Designing a nanobody against a bacterial HIT family protein

The target is a bacterial protein of the histidine triad (HIT) family, or possibly one domain of it. The binding site consists mostly of loops, with some helix and strand residues.

Target sequence: MSAESTPTSQADCLFCRIVAGEIPATIVHETPNTTAFRDIDPQAPTHVLVVPKRHVPTLAELADVSPEELAEVVRAAGEVARMEGLERGYRAVYNTGPDAQQSVFHAHVHVVGGRPMTWPPG

Starting nanobody sequence: EVQLVESGGGVVQPGGSLRLSCAASGFTVESGLMAWYRQAAGIERELIASIDKYDTTQYVDSVKGRFTISRDNSENTMYLQMNSLRAEDTGLYYCARITWSGSAHIYWGQGTLVTVSS

This is the structural model for those sequences.
Amino acid sequence: MSAESTPTSQADCLFCRIVAGEIPATIVHETPNTTAFRDIDPQAPTHVLVVPKRHVPTLAELADVSPEELAEVVRAAGEVARMEGLERGYRAVYNTGPDAQQSVFHAHVHVVGGRPMTWPPG
Amino acid sequence: EVQLVESGGGVVQPGGSLRLSCAASGFTVESGLMAWYRQAAGIERELIASIDKYDTTQYVDSVKGRFTISRDNSENTMYLQMNSLRAEDTGLYYCARITWSGSAHIYWGQGTLVTVSS
Repeated sequence: MSAESTPTSQADCLFCRIVAGEIPATIVHETPNTTAFRDIDPQAPTHVLVVPKRHVPTLAELADVSPEELAEVVRAAGEVARMEGLERGYRAVYNTGPDAQQSVFHAHVHVVGGRPMTWPPG
Repeated sequence: EVQLVESGGGVVQPGGSLRLSCAASGFTVESGLMAWYRQAAGIERELIASIDKYDTTQYVDSVKGRFTISRDNSENTMYLQMNSLRAEDTGLYYCARITWSGSAHIYWGQGTLVTVSS
């Protein structure tokens, strides 16, 4: 029952509810298995979250469940960067766990850009 | 503490207008994502309008052109102007604040009742 019974949404997950249209977000890009929307507290001139429609807690878990959906997330992040005019580059970040400040346990990639990014990364 | 207090509900005839208010405390209305939801009897709450910190507004199709969401930062209050009201607009109207601080959270008001009847 493992693959067919894997949950694809979770009722009290903020990002699942955004994907379902239950919670508002400014959607900037959508693909069959991903949704991209603006962060409500942006940390850069461009700050977009690219999320799989499937509920999994981390990008690493998404890779285990569906390498194809992982690739779709990565491509969508690149397309968002192109649409936002980030020709000089951008940073794509996914946070895993409390040391990385993960606050929503639905996999998501932060696409940040529109300014020079700093080093070190954190 | 975050508090949201709705007001302005009442009984109106079809075609009438109401303005709902959502007075906020514990945060500023311009700082994040605010929304109006409604709940008809026996149905789950539904999102009807939202406004983000950039003043981008969104509406469900059933209220587009009739309802307008806005905010007044000096009064720390969000509004919903409802025009051309219909019987199907009857329900409890809730304002909401959506945050991602530490964990995903929705703060709800207590709701204000709107009844559209002849």

All structures and binding outcomes here are computed predictions, not measurements. Numbering is sequential along each chain, not by an antibody scheme, and replacements are always in the binder.

At the start, the binder's Trp100, in CDR3, lies against target Leu14, Phe15, Ile18, Phe37, Asp39, Ile40 and Leu49, a largely hydrophobic patch. Binder Leu33, Leu47, Ser50 and Ile98 surround target Pro24. This design is the first running best, and each trial modifies the running best.

Trial 1 is Ser50Thr/Ile98Pro/Trp100Phe/Gly102Tyr. Ser50 and Ile98 touch target Pro24, Trp100 covers the hydrophobic patch, and Gly102 grazes target Ser103. Relative to the running best, these replacements are predicted to strongly disfavor complex formation. No reliable pose emerges. A smaller ring may underfill the patch, and proline may distort CDR3.

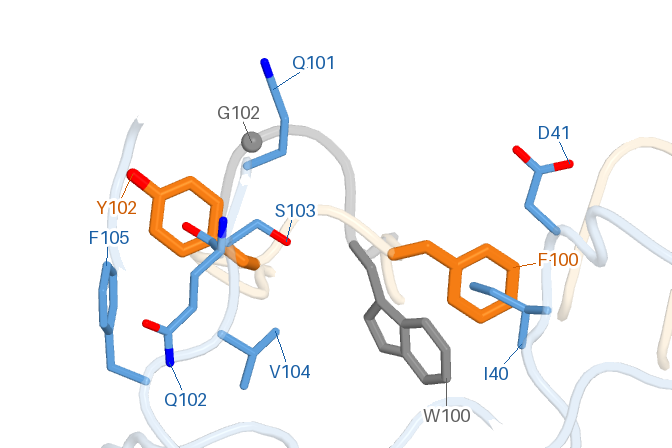
Trp100Phe/Gly102Tyr overlaid on the earlier pose, with old side chains gray, new ones orange, and target residues, including Ile40 and Ser103, blue. The close-ups each come from a single predicted structure, whose polar contacts are dashed; the description keeps to bonds found in a majority of the models.

Trial 2 is Gln58Tyr/Ile98Val/Gly102His/Ser103Asn. Gln58 hydrogen-bonds to the backbone of target Ala25, Ile98 touches target Pro24, and the other two make little or no contact. If you make these replacements, predicted binding goes down sharply. The binder cannot be placed with confidence, so the cause remains open.

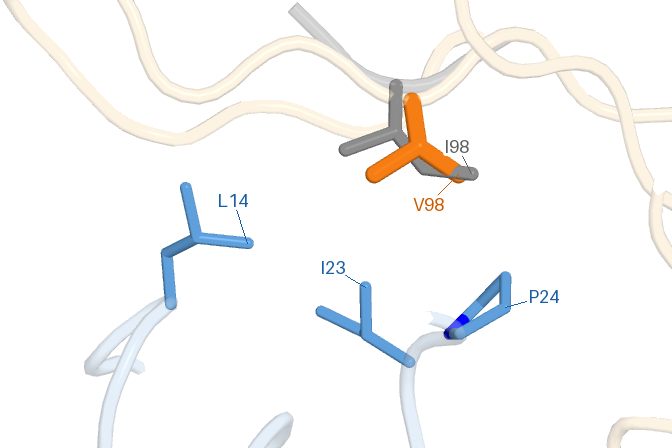
Ile98Val overlaid near target Leu14, Ile23 and Pro24.

Trial 3 is Gln58Thr/Ser101Asp/Gly102Gln/Ser103Pro. Gln58 bonds to target Ala25, while this stretch of CDR3 only brushes the target, through Gly102. One would expect the variant to bind much more tightly than the running best. Gln102 now meets target Cys13 and hydrogen-bonds to the backbone of target Leu14, Pro103 rests on target Asp12, and Trp100 adds target Ala25. Thr58 and Asp101 make only glancing contact. The new CDR3 contacts probably outweigh the lost Gln58 bond. All four replacements are carried forward.

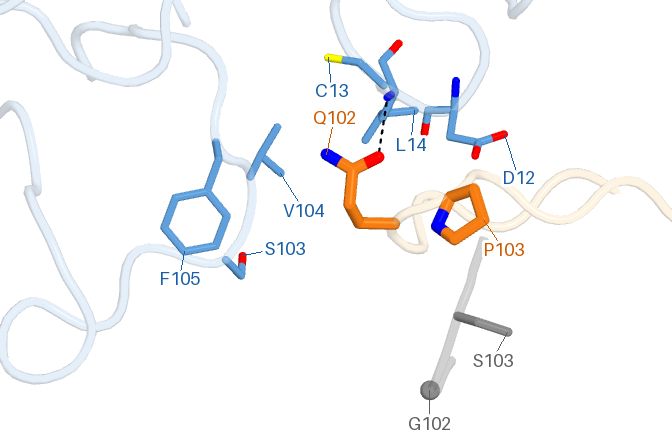
Gly102Gln/Ser103Pro in the new pose, near target Asp12, Cys13 and Leu14.

Trial 4 is Leu33Phe/Asp52Ser. Leu33, in CDR1, sits against target Pro24 and Ile40, and Asp52, in CDR2, skims target Thr26. Consider this pair, which is predicted to worsen binding greatly. There is no dependable pose, though phenylalanine may be too bulky for the space leucine fills.

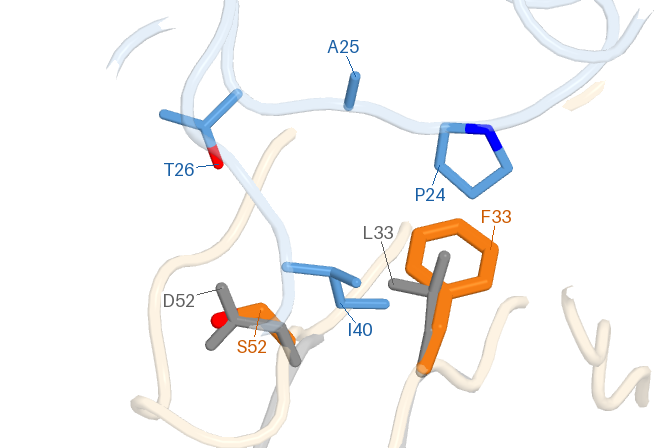
Leu33Phe/Asp52Ser overlaid near target Pro24, Thr26 and Ile40.

Trial 5 is Thr56Ile/Ile98Val. Thr56, in CDR2, touches target Thr26, and Ile98 touches target Pro24. The variant is a keeper, predicted to bind better. Ile56 retains its contact, and Val98 meets both Ile23 and Pro24 of the target. Trp100 and Gln102 gain hydrogen bonds to the target backbone at Pro24 and Asp12, respectively, suggesting that CDR3 settles more snugly. Both replacements are carried forward.

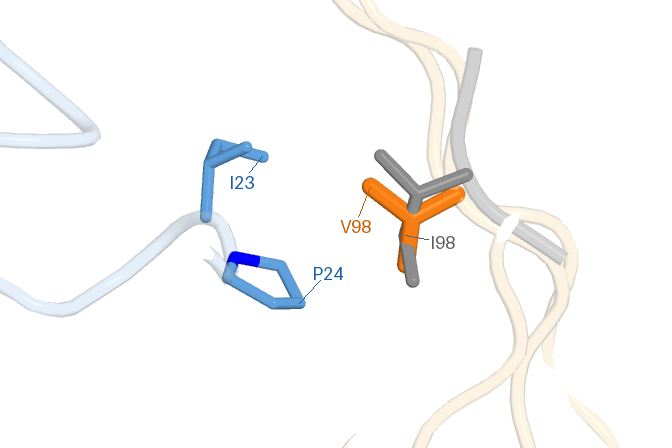
Ile98Val beside target Ile23 and Pro24.

Trial 6 is Ser50Trp/Thr58Trp/Asp101Met/Ile106Asp. Ser50, Thr58 and Ile106 contact target Pro24, Thr26 and Ile23, respectively, and Asp101 grazes target Leu14. Relative to the running best, the set seems in the model to strongly disfavor complex formation. No trustworthy pose results. The tryptophans may crowd the target loop, and aspartate is a poor partner for a nonpolar isoleucine.

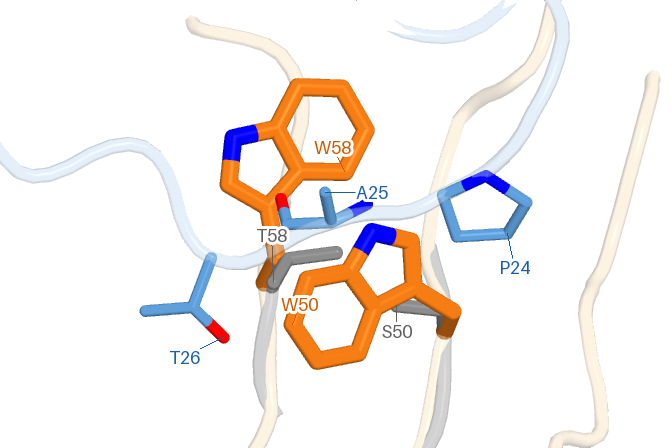
Ser50Trp/Thr58Trp overlaid near target Pro24, Ala25 and Thr26.

Trial 7 is Val98Ile/Gln102Gly. Val98 lies on target Ile23 and Pro24. Gln102 bonds to the target backbone at Asp12 and Leu14 and touches target Cys13 and Val104. If you make both replacements, computed binding falls steeply. The pose is uncertain, but glycine has no side chain to supply glutamine's hydrogen bonds, which plausibly contributes.

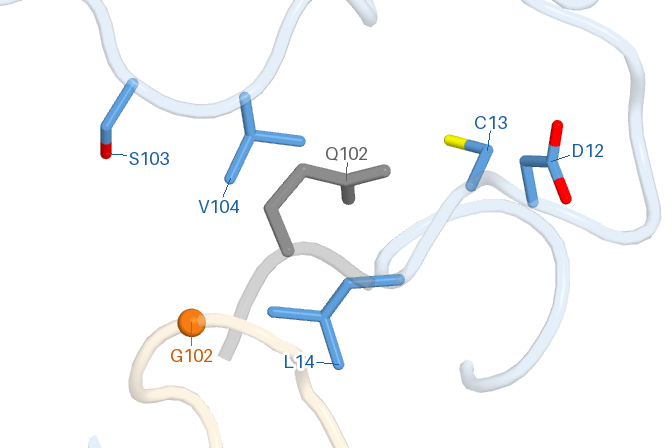
Gln102Gly overlaid near target Asp12, Cys13 and Leu14.

Trial 8 is Thr58Tyr/Val98Ile/Gln102Gly/Ala104Gly. Besides the previous pair, it changes Thr58, on target Thr26, and Ala104, on target Ile23. One would expect this variant to bind far more weakly than the running best. It docks differently: Tyr58 hydrogen-bonds to target Arg17, Ile98 moves to target Leu14, and Gly102 pairs backbone to backbone with target Gln101. These contacts apparently do not make up for the former arrangement.

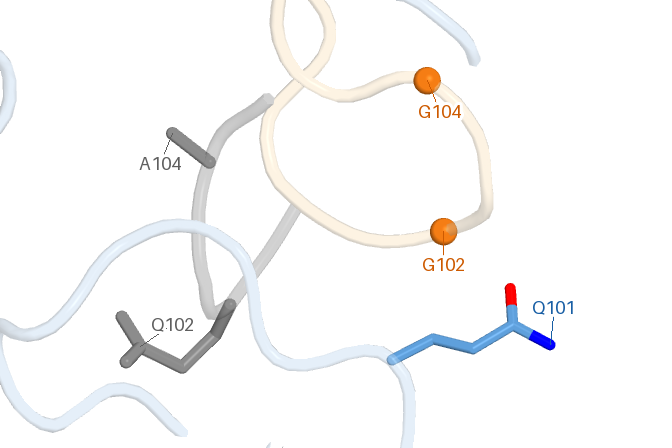
Gln102Gly/Ala104Gly in the new pose, with target Gln101.

Trial 9 is Tyr54Glu/Trp100Leu. Tyr54, in CDR2, rests on target Pro42, while Trp100 covers the hydrophobic patch and bonds to target Pro24. Consider this pair, which leaves modelled binding much worse. No convincing pose is found. Leucine lacks both the broad ring and the hydrogen-bond donor of tryptophan, a likely cost, though Glu54 may also matter.

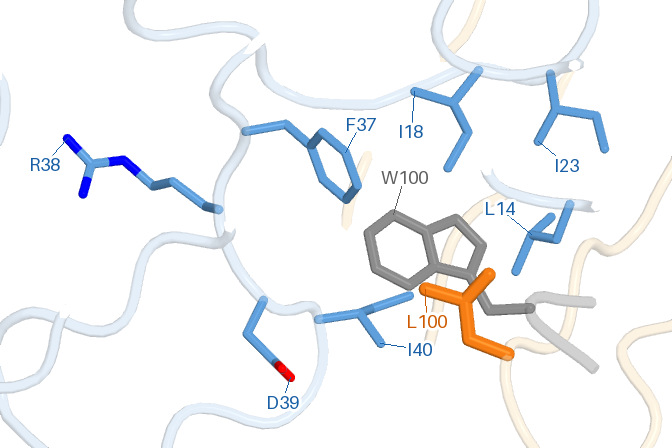
Trp100Leu among target Leu14, Ile18, Phe37 and Ile40.

Trial 10 is Tyr54Arg/Ile56Thr. The old residues touch target Pro42 and Thr26, respectively. The variant brings no real gain or loss in predicted binding, and the running best stands. Both contacts persist, so these positions seem to tolerate some variety. This hints that Val98 matters more than Ile56 in trial 5, although the two replacements here could offset each other.

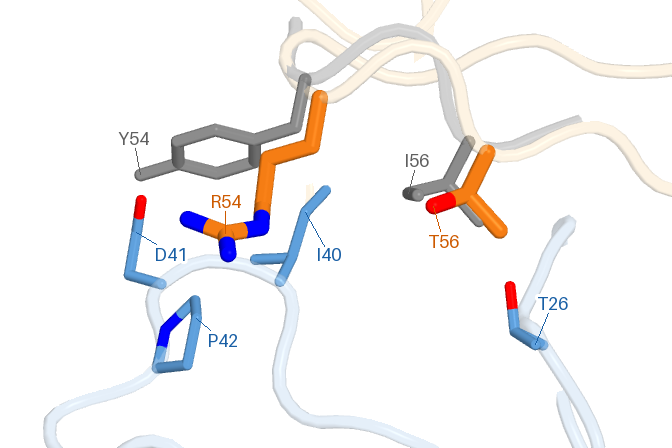
Tyr54Arg/Ile56Thr near target Thr26 and Pro42.

Trial 11 is Glu30Arg/Asp55Gly/Val98Ile/Asp101Ser. Glu30 and Asp55 have no lasting contact, Val98 touches target Ile23 and Pro24, and Asp101 skims target Leu14. Relative to the running best, the combination is predicted to strongly disfavor complex formation. Without a reliable pose, extra bulk at position 98 cannot be separated from the removal of three acidic side chains.

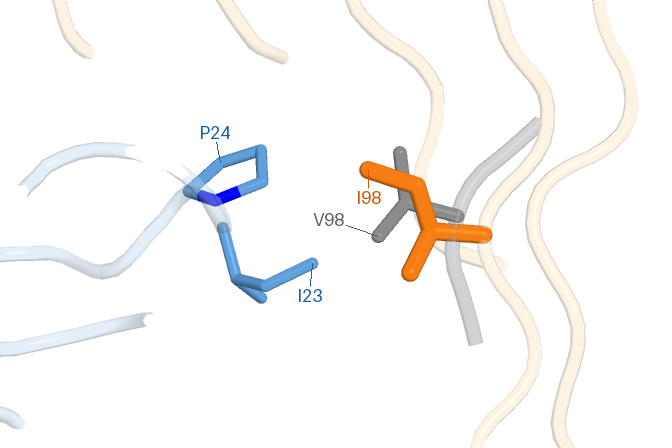
Val98Ile overlaid near target Ile23 and Pro24.

Trial 12 is Glu30Ser/Tyr54Phe/Asp101Ser/Gln102Gly. Tyr54 touches target Pro42, Gln102 bonds to target Asp12 and Leu14, and the other two make little or no contact. If you make these replacements, predicted binding drops a long way. The model finds no firm placement, and losing the glutamine's bonds is again a plausible contributor.

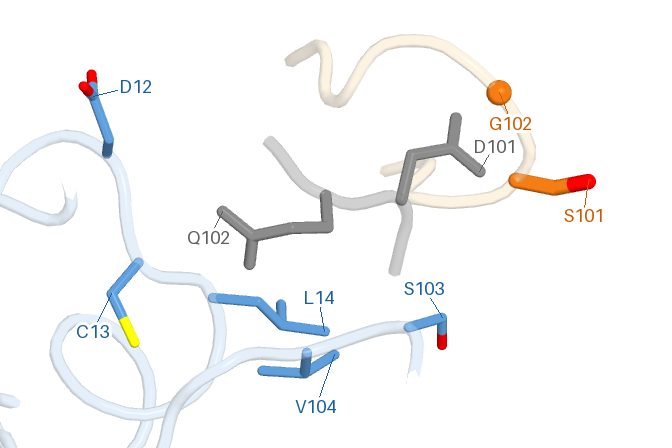
Asp101Ser/Gln102Gly overlaid near target Asp12, Cys13 and Leu14.

Trial 13 is Gly32Ser/His105Ser, in CDR1 and CDR3. Neither old residue touches the target consistently. One would expect this variant to bind more tightly than the running best. Neither serine makes a stable contact, and Gln102 loses its packing against target Cys13, so the contacts do not explain the gain. An effect on loop shape is possible. Both replacements are carried forward.

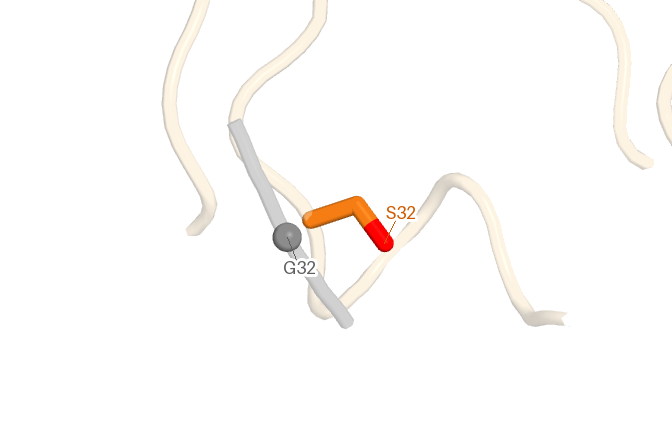
Gly32Ser, with no target residue close enough to draw.

Trial 14 is Tyr54Glu/Val98Ile/Asp101Ser/Gln102Gly. On the target, Tyr54 touches Pro42, Val98 touches Ile23 and Pro24, Asp101 grazes Leu14, and Gln102 bonds to Asp12 and Leu14. Consider this set, which is computed to worsen binding severely. No clear pose emerges, perhaps because CDR2 and CDR3 contacts are disturbed together.

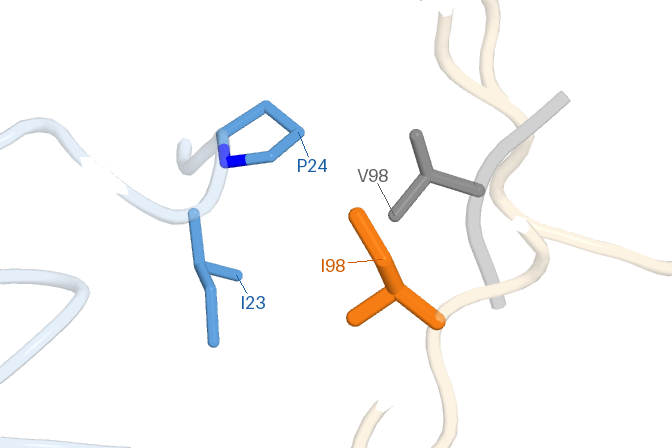
Val98Ile beside target Ile23 and Pro24.

Trial 15 is Gln102Gly/Pro103Ser. Gln102 bonds to target Asp12 and Leu14, and Pro103 leans on that same aspartate. The variant is one to drop, predicted to bind worse. Gly102 makes no lasting contact, and the new serine only brushes target Asp12 and Arg17. CDR3 probably loses its hold on this edge of the site.

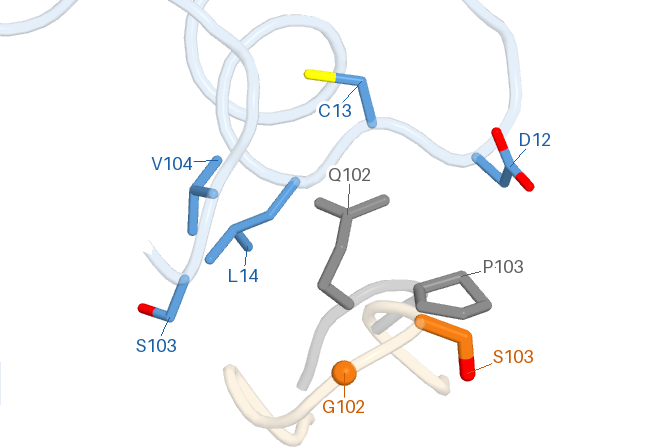
Gln102Gly/Pro103Ser near target Asp12, Cys13 and Leu14.

Trial 16 is Val98Ile/Gln102Arg/Pro103Arg/Ser105Arg. Val98 touches target Ile23 and Pro24, Gln102 and Pro103 hold the edge around target Asp12, and Ser105 has no steady partner. Relative to the running best, these changes are predicted to heavily disfavor complex formation. Arg102 turns to target Ser103 and Phe105, and Arg103 makes only glancing contact. Ile56 leaves target Thr26, and Trp100 loses its bond to target Pro24 and its contact with target Ala25, suggesting that the binder sits less well overall.

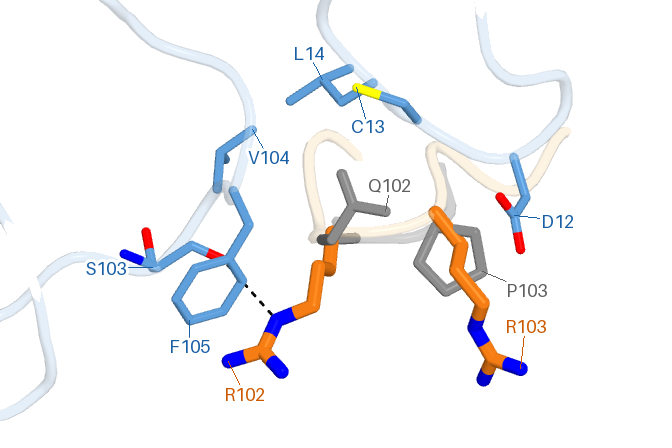
Gln102Arg/Pro103Arg near target Asp12, Ser103 and Phe105.

Trial 17 is Ser31Asn/Val98Ile/Asp101Ser/Gln102Gly. Ser31 and Asp101 make little or no contact, Val98 touches target Ile23 and Pro24, and Gln102 bonds to the target backbone. If you make these replacements, expected binding goes down sharply. Ile98 keeps valine's partners, but the other three have no stable contact. Ile56 and Trp100 suffer the same losses as in trial 16. Both variants have Ile98 and lack Gln102, so either change might unseat the tryptophan.

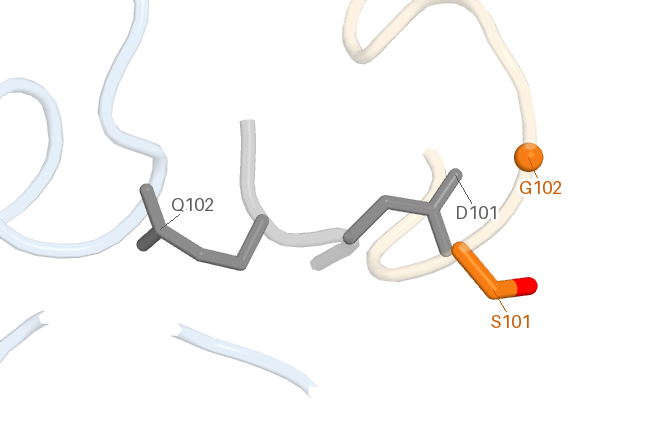
Asp101Ser/Gln102Gly in the new pose, with no target residue close enough to draw.

Trial 18 is Leu33Glu/Thr58Tyr. Leu33 touches target Pro24 and Ile40, and Thr58 touches target Thr26. One would expect the variant to bind much more weakly than the running best. Glu33 keeps leucine's neighbours, Tyr58 loses steady contact, and Trp100 loses its hydrogen bond. Placing a charge against nonpolar residues is probably costly, and tyrosine may fit poorly at position 58.

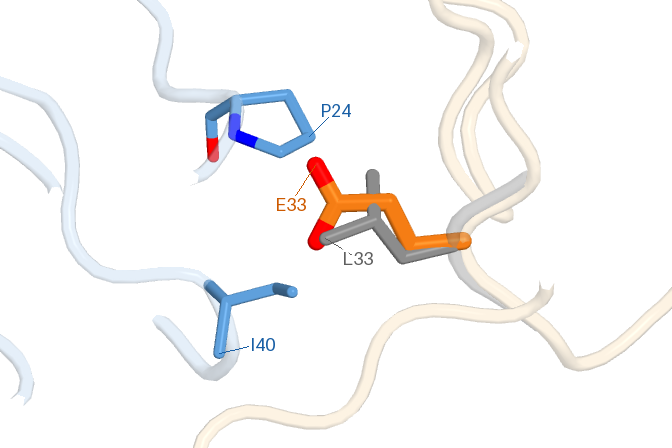
Leu33Glu beside target Pro24 and Ile40.

Trial 19 is Thr58Tyr/Asp101Ser/Gln102Gly/Pro103Ser. Thr58 touches target Thr26, and the three CDR3 residues lie along target Asp12 and Leu14. Consider this combination, which greatly worsens predicted binding. Tyr58 and Ser101 find no steady partner, binder positions 102 and 103 merely graze target Ser103 and Ser5, and Trp100 loses its hydrogen bond. The likely cause is a looser hold in several places at once.

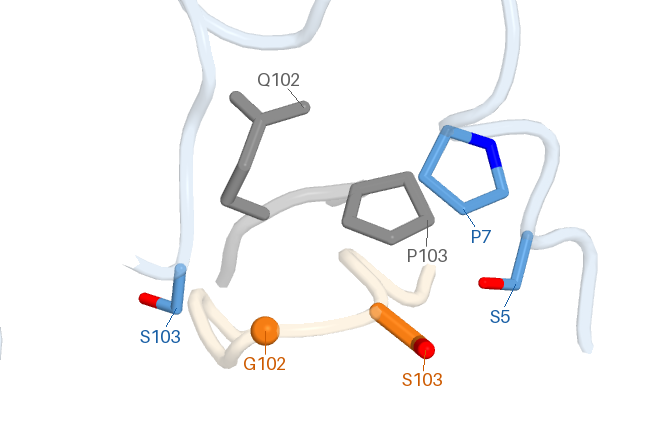
Gln102Gly/Pro103Ser in the new pose, with target Ser5, Pro7 and Ser103.

The overall best is the design from trial 13, predicted to bind far better than the start, with a confidently modelled interface. It carries Gly32Ser/Thr56Ile/Gln58Thr/Ile98Val/Ser101Asp/Gly102Gln/Ser103Pro/His105Ser.

Final sequence: EVQLVESGGGVVQPGGSLRLSCAASGFTVESSLMAWYRQAAGIERELIASIDKYDITTYVDSVKGRFTISRDNSENTMYLQMNSLRAEDTGLYYCARVTWDQPASIYWGQGTLVTVSS

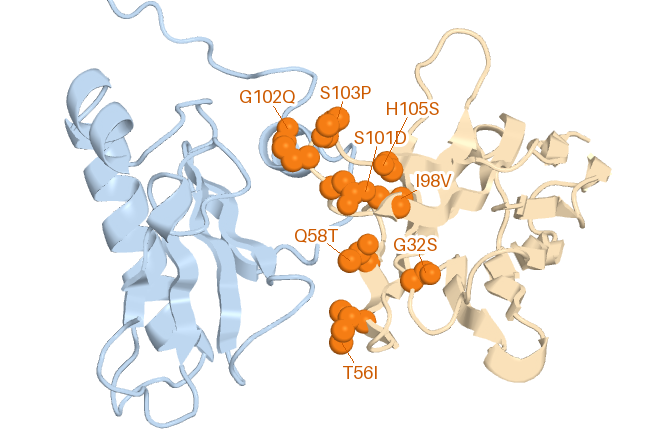
The final complex, with the target pale blue, the binder pale orange, and side chains that differ from the start as orange spheres.

The predictions favor a binder that covers the target's hydrophobic patch with tryptophan at position 100, which also hydrogen-bonds to the backbone of target Pro24. Around target Ile23 and Pro24, they favor small or aliphatic side chains: binder Leu33, Leu47, Ser50, Val98, Ala104 and Ile106. At the edge, they favor glutamine at 102, whose amide can pair with the backbone of target Asp12 and Leu14, followed by proline. Binder Thr58 and Ile56 meet target Thr26, though positions 54 and 56 show some latitude. The serines at 32 and 105 are favored as a pair, for no evident contact reason. Binder Tyr37 bonds to the backbone of target Glu22, and binder Lys53 forms a salt bridge with target Asp41, but no trial tests either.

The predictions disfavor variants that shrink Trp100, replace Gln102, return to isoleucine at 98, put large aromatic rings at 33, 50 or 58, or put acidic side chains at 33 or 106. Since every trial combines replacements, each preference at a single position remains an inference.